# Reshaping a minibinder for a DUF2147 protein

Target, a DUF2147 domain-containing protein from Rhodobacterales: MNKLFVGAVALMIAGPAFANEPYGIWRTITDDTGAHLLVDIHPCQNAEEKLCSTVTEVVNSDNPAAQELIGRAIFWDMEIVEENRWENGTVYDVLTDTNYDARVTLGKTAIRVEGCVSGFCDGQNWKRPE

Starting design, an 85-residue minibinder: DEEEDRERMGRVIKFAFKVGKYLPREKAKEYLERFKKVKTAREALEILREIVRRYMSRGGSRRVKKPVPREIYEEAVEILDELGQ

The site consists mainly of two target segments, V94 to Y100 and G115 to D122, each part strand and part loop. They offer hydrophobic side chains at Y100, V117 and F120, an acidic one at D97, and backbone groups available for hydrogen bonds. Binder helix 1 lies mostly against the second segment and helix 2 mostly against the first, while a binder loop reaches target L95 and D32.

All structures and binding changes here come from a computational model judging predicted interfaces, and none is measured. Each variant makes replacements in the working design, the best binder so far.

## The helices at target F120 and D97

Problem 1. Binder R6 hydrogen-bonds to the backbone of target S118 and rests against target F120, which binder G10 only grazes. True or false: R6K with G10S would cost the binder some of its binding.

Solution. True; predicted binding falls sharply, and the starting design stays. The variant cannot be placed reliably on the target, so its contacts are unknown. Lysine may be a poor substitute for arginine's flat, hydrogen-bonding guanidinium group, or serine may crowd the neighbouring ring.

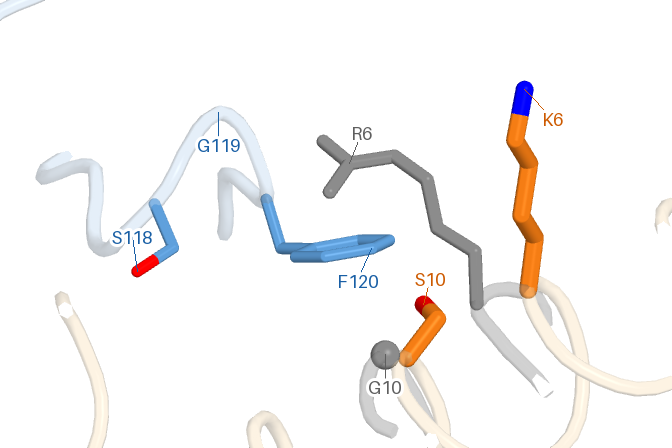
R6K and G10S near target S118, G119 and F120, with old side chains in gray, new ones in orange and target residues in blue. Throughout, dashed lines are the polar contacts of just the one model drawn; the text follows the consensus of the predictions, so the two can differ.

Problem 2. Binder K14 brushes target F120, C121 and D122. Binder R25 hydrogen-bonds to the backbone of target V94 and lies against target D97. What do K14L and R25K do to binding?

Solution. They strengthen predicted binding, and both enter the working design. L14 settles against target F120 and C121, while K25 keeps the D97 contact without the hydrogen bond. Binder A28 loses its packing with target T96, and binder K66 its salt bridge to target D32. Better hydrophobic packing at position 14 plausibly outweighs these losses, though this variant cannot separate the two replacements.

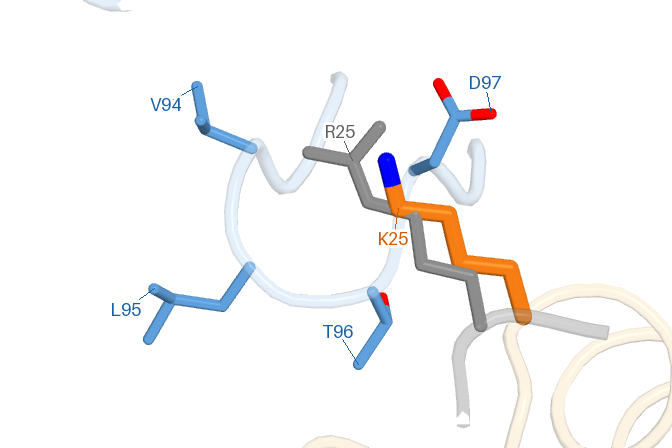
R25K beside target V94, L95, T96 and D97.

Problem 3. Binder R6 contacts target S118 and F120. Binder K29 meets target D97 through packing, a salt bridge and a hydrogen bond to its backbone. How would R6E with K29R change the interaction?

Solution. It would weaken it greatly, according to the prediction, so neither is kept. R29 preserves both polar links to target D97, whereas E6 loses the hydrogen bond and hardly reaches F120. Position 6 is the likelier cause, since glutamate is shorter and its charged side chain cannot donate a hydrogen bond.

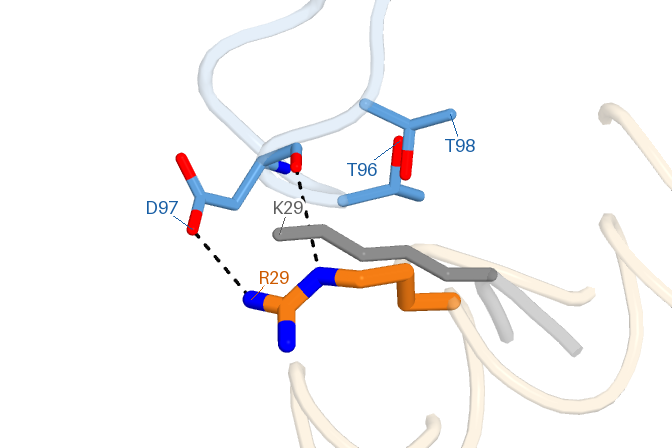
K29R beside target T96, D97 and T98.

Problem 4. Binder K29 pairs with target D97, and binder L32 nestles against target T98, Y100 and V117. True or false: K29D with L32I would cost some binding.

Solution. True; the modelled loss is large, and both are dropped. No dependable arrangement of the complex emerges. Aspartate may be repelled by target D97, and isoleucine, which branches closer to the backbone, may fit leucine's space poorly.

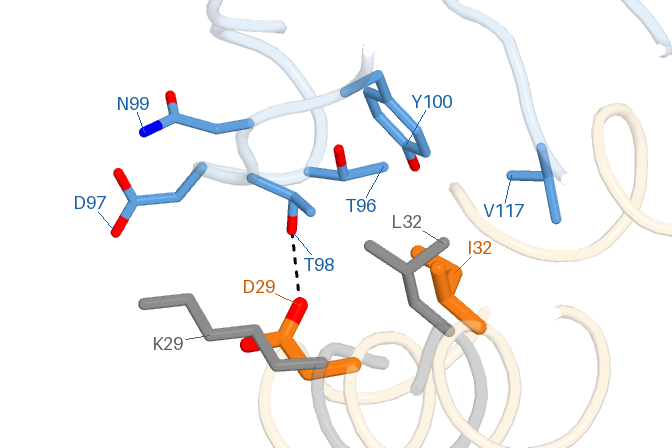
L32I and K29D with target D97, T98, Y100 and V117.

Problem 5. Binder R6 touches target S118 and F120, and binder I13, two helical turns along, sits against target V117 and F120. What do R6L and I13Y do to binding?

Solution. They weaken predicted binding severely and are discarded. The binder's position becomes uncertain. Leucine cannot supply arginine's side-chain hydrogen bond, and tyrosine may be too bulky for position 13, so either could be responsible.

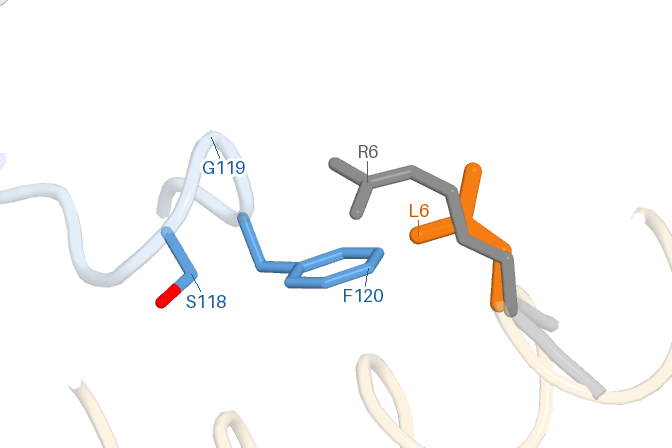
R6L near target S118, G119 and F120, with the variant overlaid on the earlier design's pose.

Problem 6. Binder L14 lies against target F120 and C121, while binder R6 engages target S118 and F120. How would R6A with L14Y change the interaction?

Solution. The computed interaction is far weaker, and the working design stands. The model gives no trustworthy view of the new contacts. Alanine removes most of the arginine side chain, which might explain the loss on its own, so the effect of tyrosine at position 14 remains open.

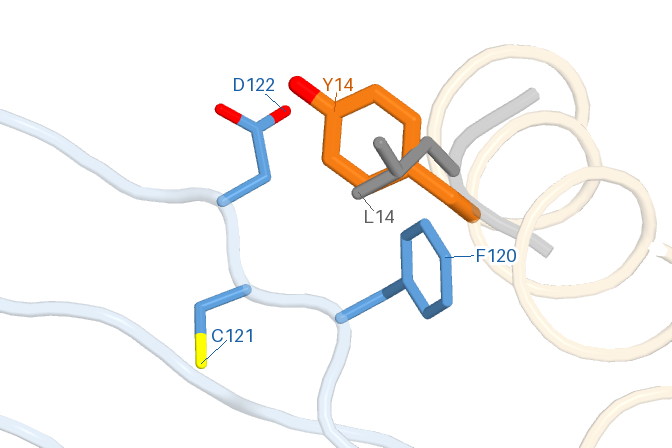
L14Y beside target F120, C121 and D122.

## Around target Y100 and V117

Problem 7. Binder G20, in helix 1, grazes target T96. Binder K36, in helix 2, now only skims target V117 and S118. True or false: G20A with K36M would cost some binding.

Solution. False; the binder gains predicted binding, and both replacements are carried forward. M36 packs against target Y100 and V117, while A20 still only grazes T96. Nearby, binder A28 and L32 gain contact with target T96, and the backbone of binder F35 hydrogen-bonds to target S118. Binder K21 loses its packing with target L95, as does L32 with target V117.

Methionine's flexible, nonpolar chain probably suits this hydrophobic patch better than a charged lysine. Alanine may also help by steadying the helix.

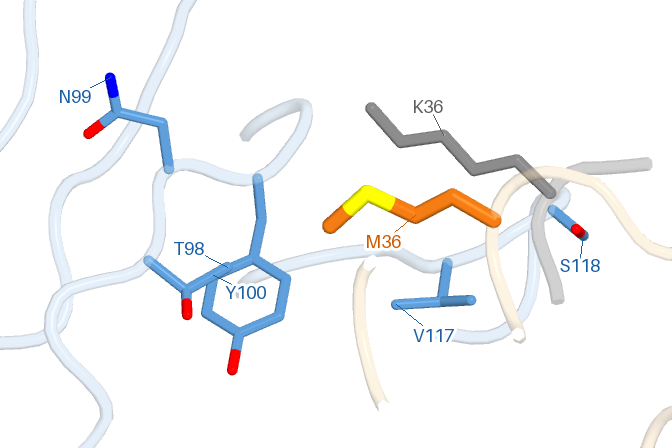
K36M with target Y100, V117 and S118.

Problem 8. Binder F35 bonds to target S118 through its own backbone, and binder loop residue K65 lightly touches target L95. What do F35L and K65I do to binding?

Solution. Nothing notable; predicted binding holds about steady, and neither is adopted. L35 only brushes target V117 and S118, and I65 has no lasting target contact. Unless opposing effects cancel, the lost hydrogen bond and loop contact seem to contribute little.

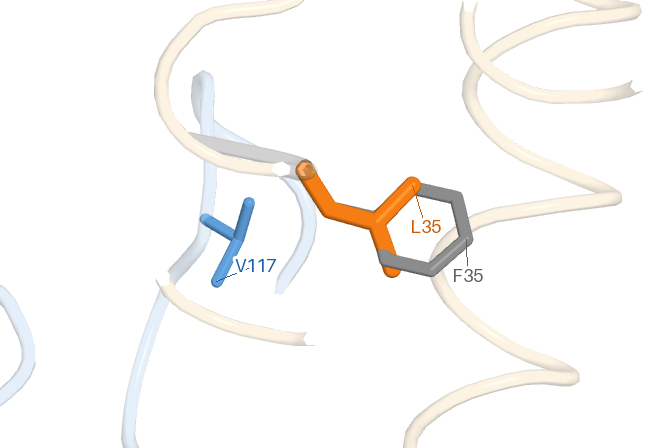
F35L beside target V117.

Problem 9. Binder K29 now makes only glancing contact with target T96, D97 and T98, while binder M36 rests on target Y100 and V117. How would K29H with M36F change the interaction?

Solution. It would be expected to weaken greatly, so K29 and M36 remain. The variant has no clear placement on the target. A rigid phenylalanine ring may not fit where methionine can bend, and histidine gives up reach and most of the positive charge near target D97.

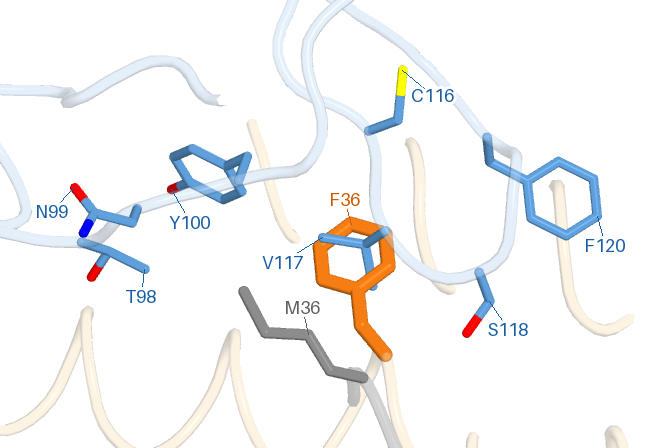
M36F near target Y100, V117 and S118, with the variant superimposed on the earlier design's pose.

## Helix 1 and its neighbours

Problem 10. Binder L14 leans on target F120. True or false: L14K, which restores the starting residue, would cost some binding.

Solution. True; predicted binding drops steeply, and leucine stays. K14 still lies against target F120, so the contacts alone do not explain the drop. Holding a charge beside a hydrophobic surface may carry a cost in lost water interactions. This single replacement supports the idea that K14L contributes to the gain in Problem 2.

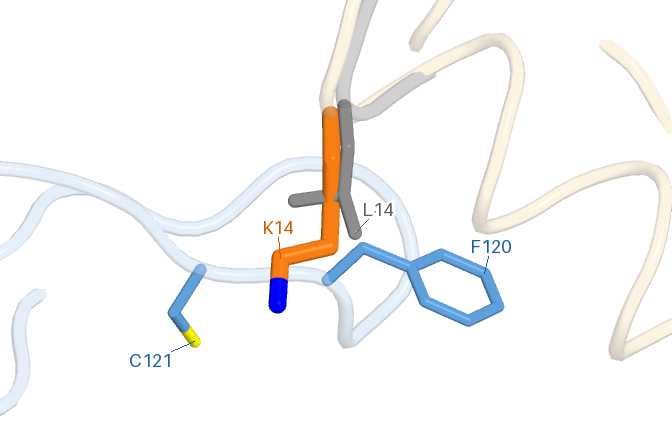
L14K beside target F120 and C121.

Problem 11. Binder I13 fits against target V117 and F120, and binder K65 just reaches target L95. What do I13L and K65Y do to binding?

Solution. They weaken modelled binding substantially, and both are set aside. The new contacts cannot be assigned with confidence. Because position 65 accepts isoleucine in Problem 8, suspicion falls on the altered branching at position 13, although a bulky tyrosine in the loop could also interfere.

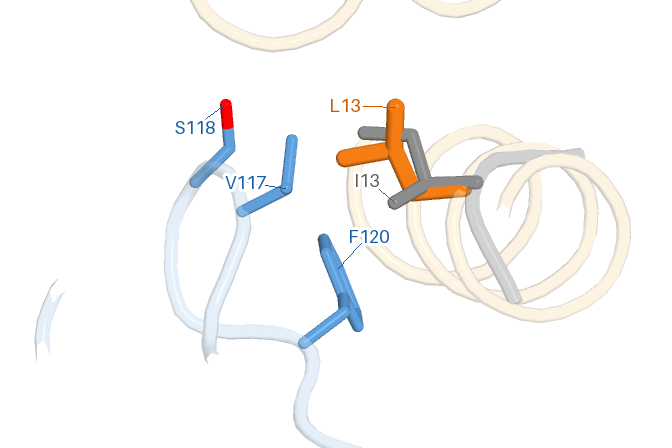
I13L near target V117, S118 and F120, with the variant placed on the earlier design's pose.

Problem 12. Binder I13 contacts target V117 and F120, while binder L32 now sits against target T96 and Y100. How would I13Y with L32W change the interaction?

Solution. It would weaken it sharply in the model, and the working design is unchanged. Again, no reliable complex is predicted. Two large aromatic side chains may overfill the interface and hold the helices away from the target, but their separate effects are unknown.

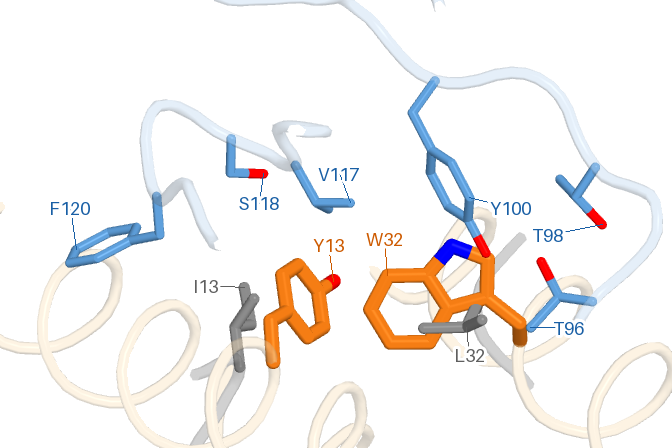
L32W and I13Y with target T96, Y100, V117 and F120.

Problem 13. Binder R6 still hydrogen-bonds to the backbone of target S118 and lies against target F120. True or false: R6V alone would cost some binding.

Solution. True; the predicted loss is large, and arginine is retained. V6 makes no hydrogen bond to target S118 and scarcely meets F120. Arginine probably matters because it combines reach, hydrogen-bond donors and a flat surface that suits an aromatic ring. That fits the earlier losses with lysine, glutamate, leucine and alanine, although each of those comes with a second replacement.

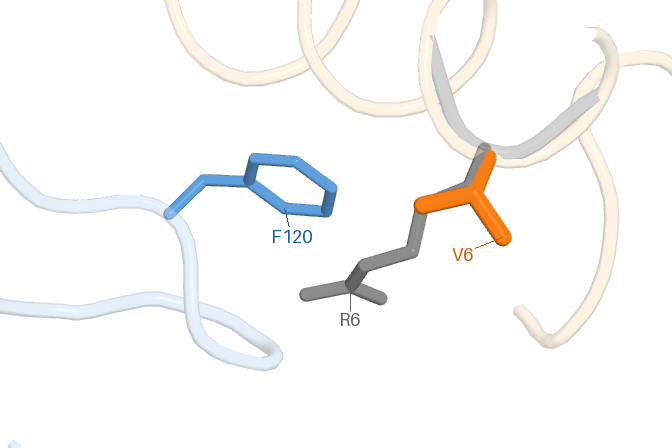
R6V near target F120, with the old binder overlaid on the new pose.

Problem 14. Binder K18, in helix 1, has no persistent contact with the target. What does K18R do to binding?

Solution. Nothing notable; computed binding is about the same, and K18 stays. R18 makes no lasting contact either. Exchanging one positive side chain for another outside the contact surface presumably leaves the interface undisturbed.

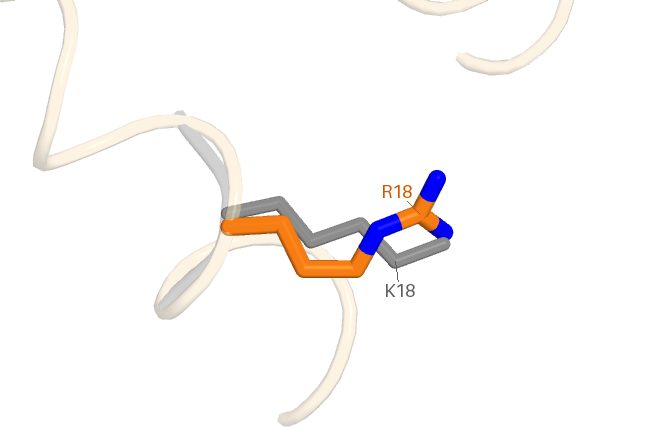
K18R on the binder, with no target residue near enough to show.

## Helix 2 and the binder loop

Problem 15. Binder M36 rests against target Y100 and V117, and binder K66 once more forms a salt bridge with target D32. How would M36I with K66R change the interaction?

Solution. The predicted interaction is much weaker, so neither is kept. R66 maintains the salt bridge, but I36 loses target Y100 and only skims V117 and S118. The backbone hydrogen bond from binder F35 to target S118 also disappears. Position 36 is the likelier cause: isoleucine is hydrophobic, but seems to lack the necessary reach.

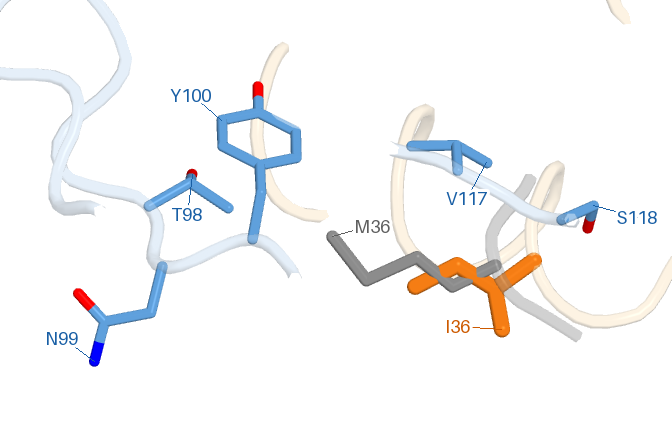
M36I with target Y100, V117 and S118.

Problem 16. Binder L32 packs against target T96 and Y100. True or false: L32M would cost some binding.

Solution. False; predicted binding improves, and M32 joins the working design. It keeps the packing with target Y100 but not T96, and binder F35 loses its backbone hydrogen bond to target S118. These contacts do not account for the gain. An unbranched, flexible side chain may simply fit the tyrosine ring with less strain.

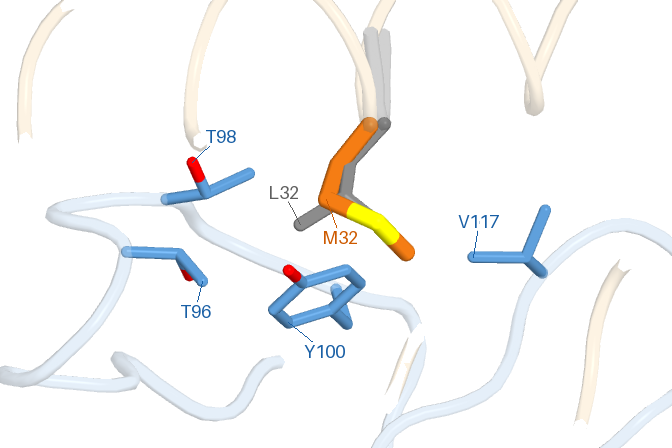
L32M with target T96, T98, Y100 and V117.

## The whole interface

The best design carries K14L, G20A, R25K, L32M and K36M. It is predicted to bind far better than the starting design, and its interface is modelled with confidence.

Its sequence: DEEEDRERMGRVILFAFKVAKYLPKEKAKEYMERFMKVKTAREALEILREIVRRYMSRGGSRRVKKPVPREIYEEAVEILDELGQ

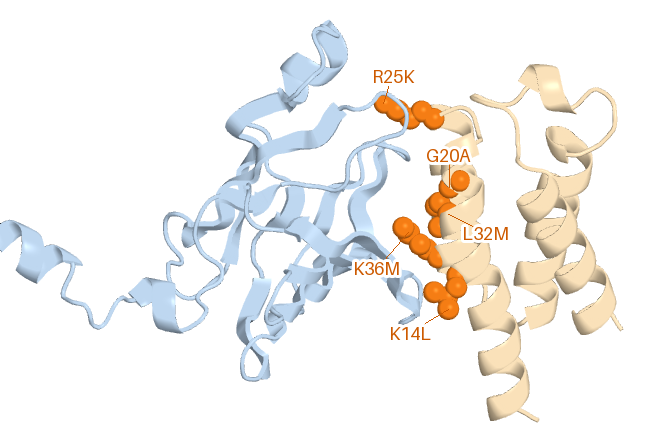
The final complex, with the target in pale blue, the binder in pale orange and side chains that differ from the start as orange spheres.

On binder helix 1, the predictions favor arginine at position 6, bonding to the backbone of target S118 and lying against F120. They also favor leucine over lysine at 14, beside the same ring. Isoleucine at 13 appears to suit target V117 and F120, though it is only ever replaced alongside another residue. Binder F17 spans target Y100, C116, V117 and D122, but no variant tests it.

On helix 2, the predictions favor flexible, nonpolar methionines at 32 and 36, both against target Y100, with M36 also reaching V117. Binder A28 meets target T96, and lysines face the target's acidic residues: K25 and K29 at D97, and K66 in the loop at D32. Binder positions 18, 35 and 65 appear to allow some variation.

The clearest things to avoid are losing arginine at 6 and returning lysine to 14. Paired replacements also argue, less directly, against aromatic side chains at 13, 32 or 36, a short branched one at 36, and an acidic one at 29. Hydrophobicity alone does not seem enough for this target: the predictions favor side chains with the length and flexibility to fit around its Y100, V117 and F120.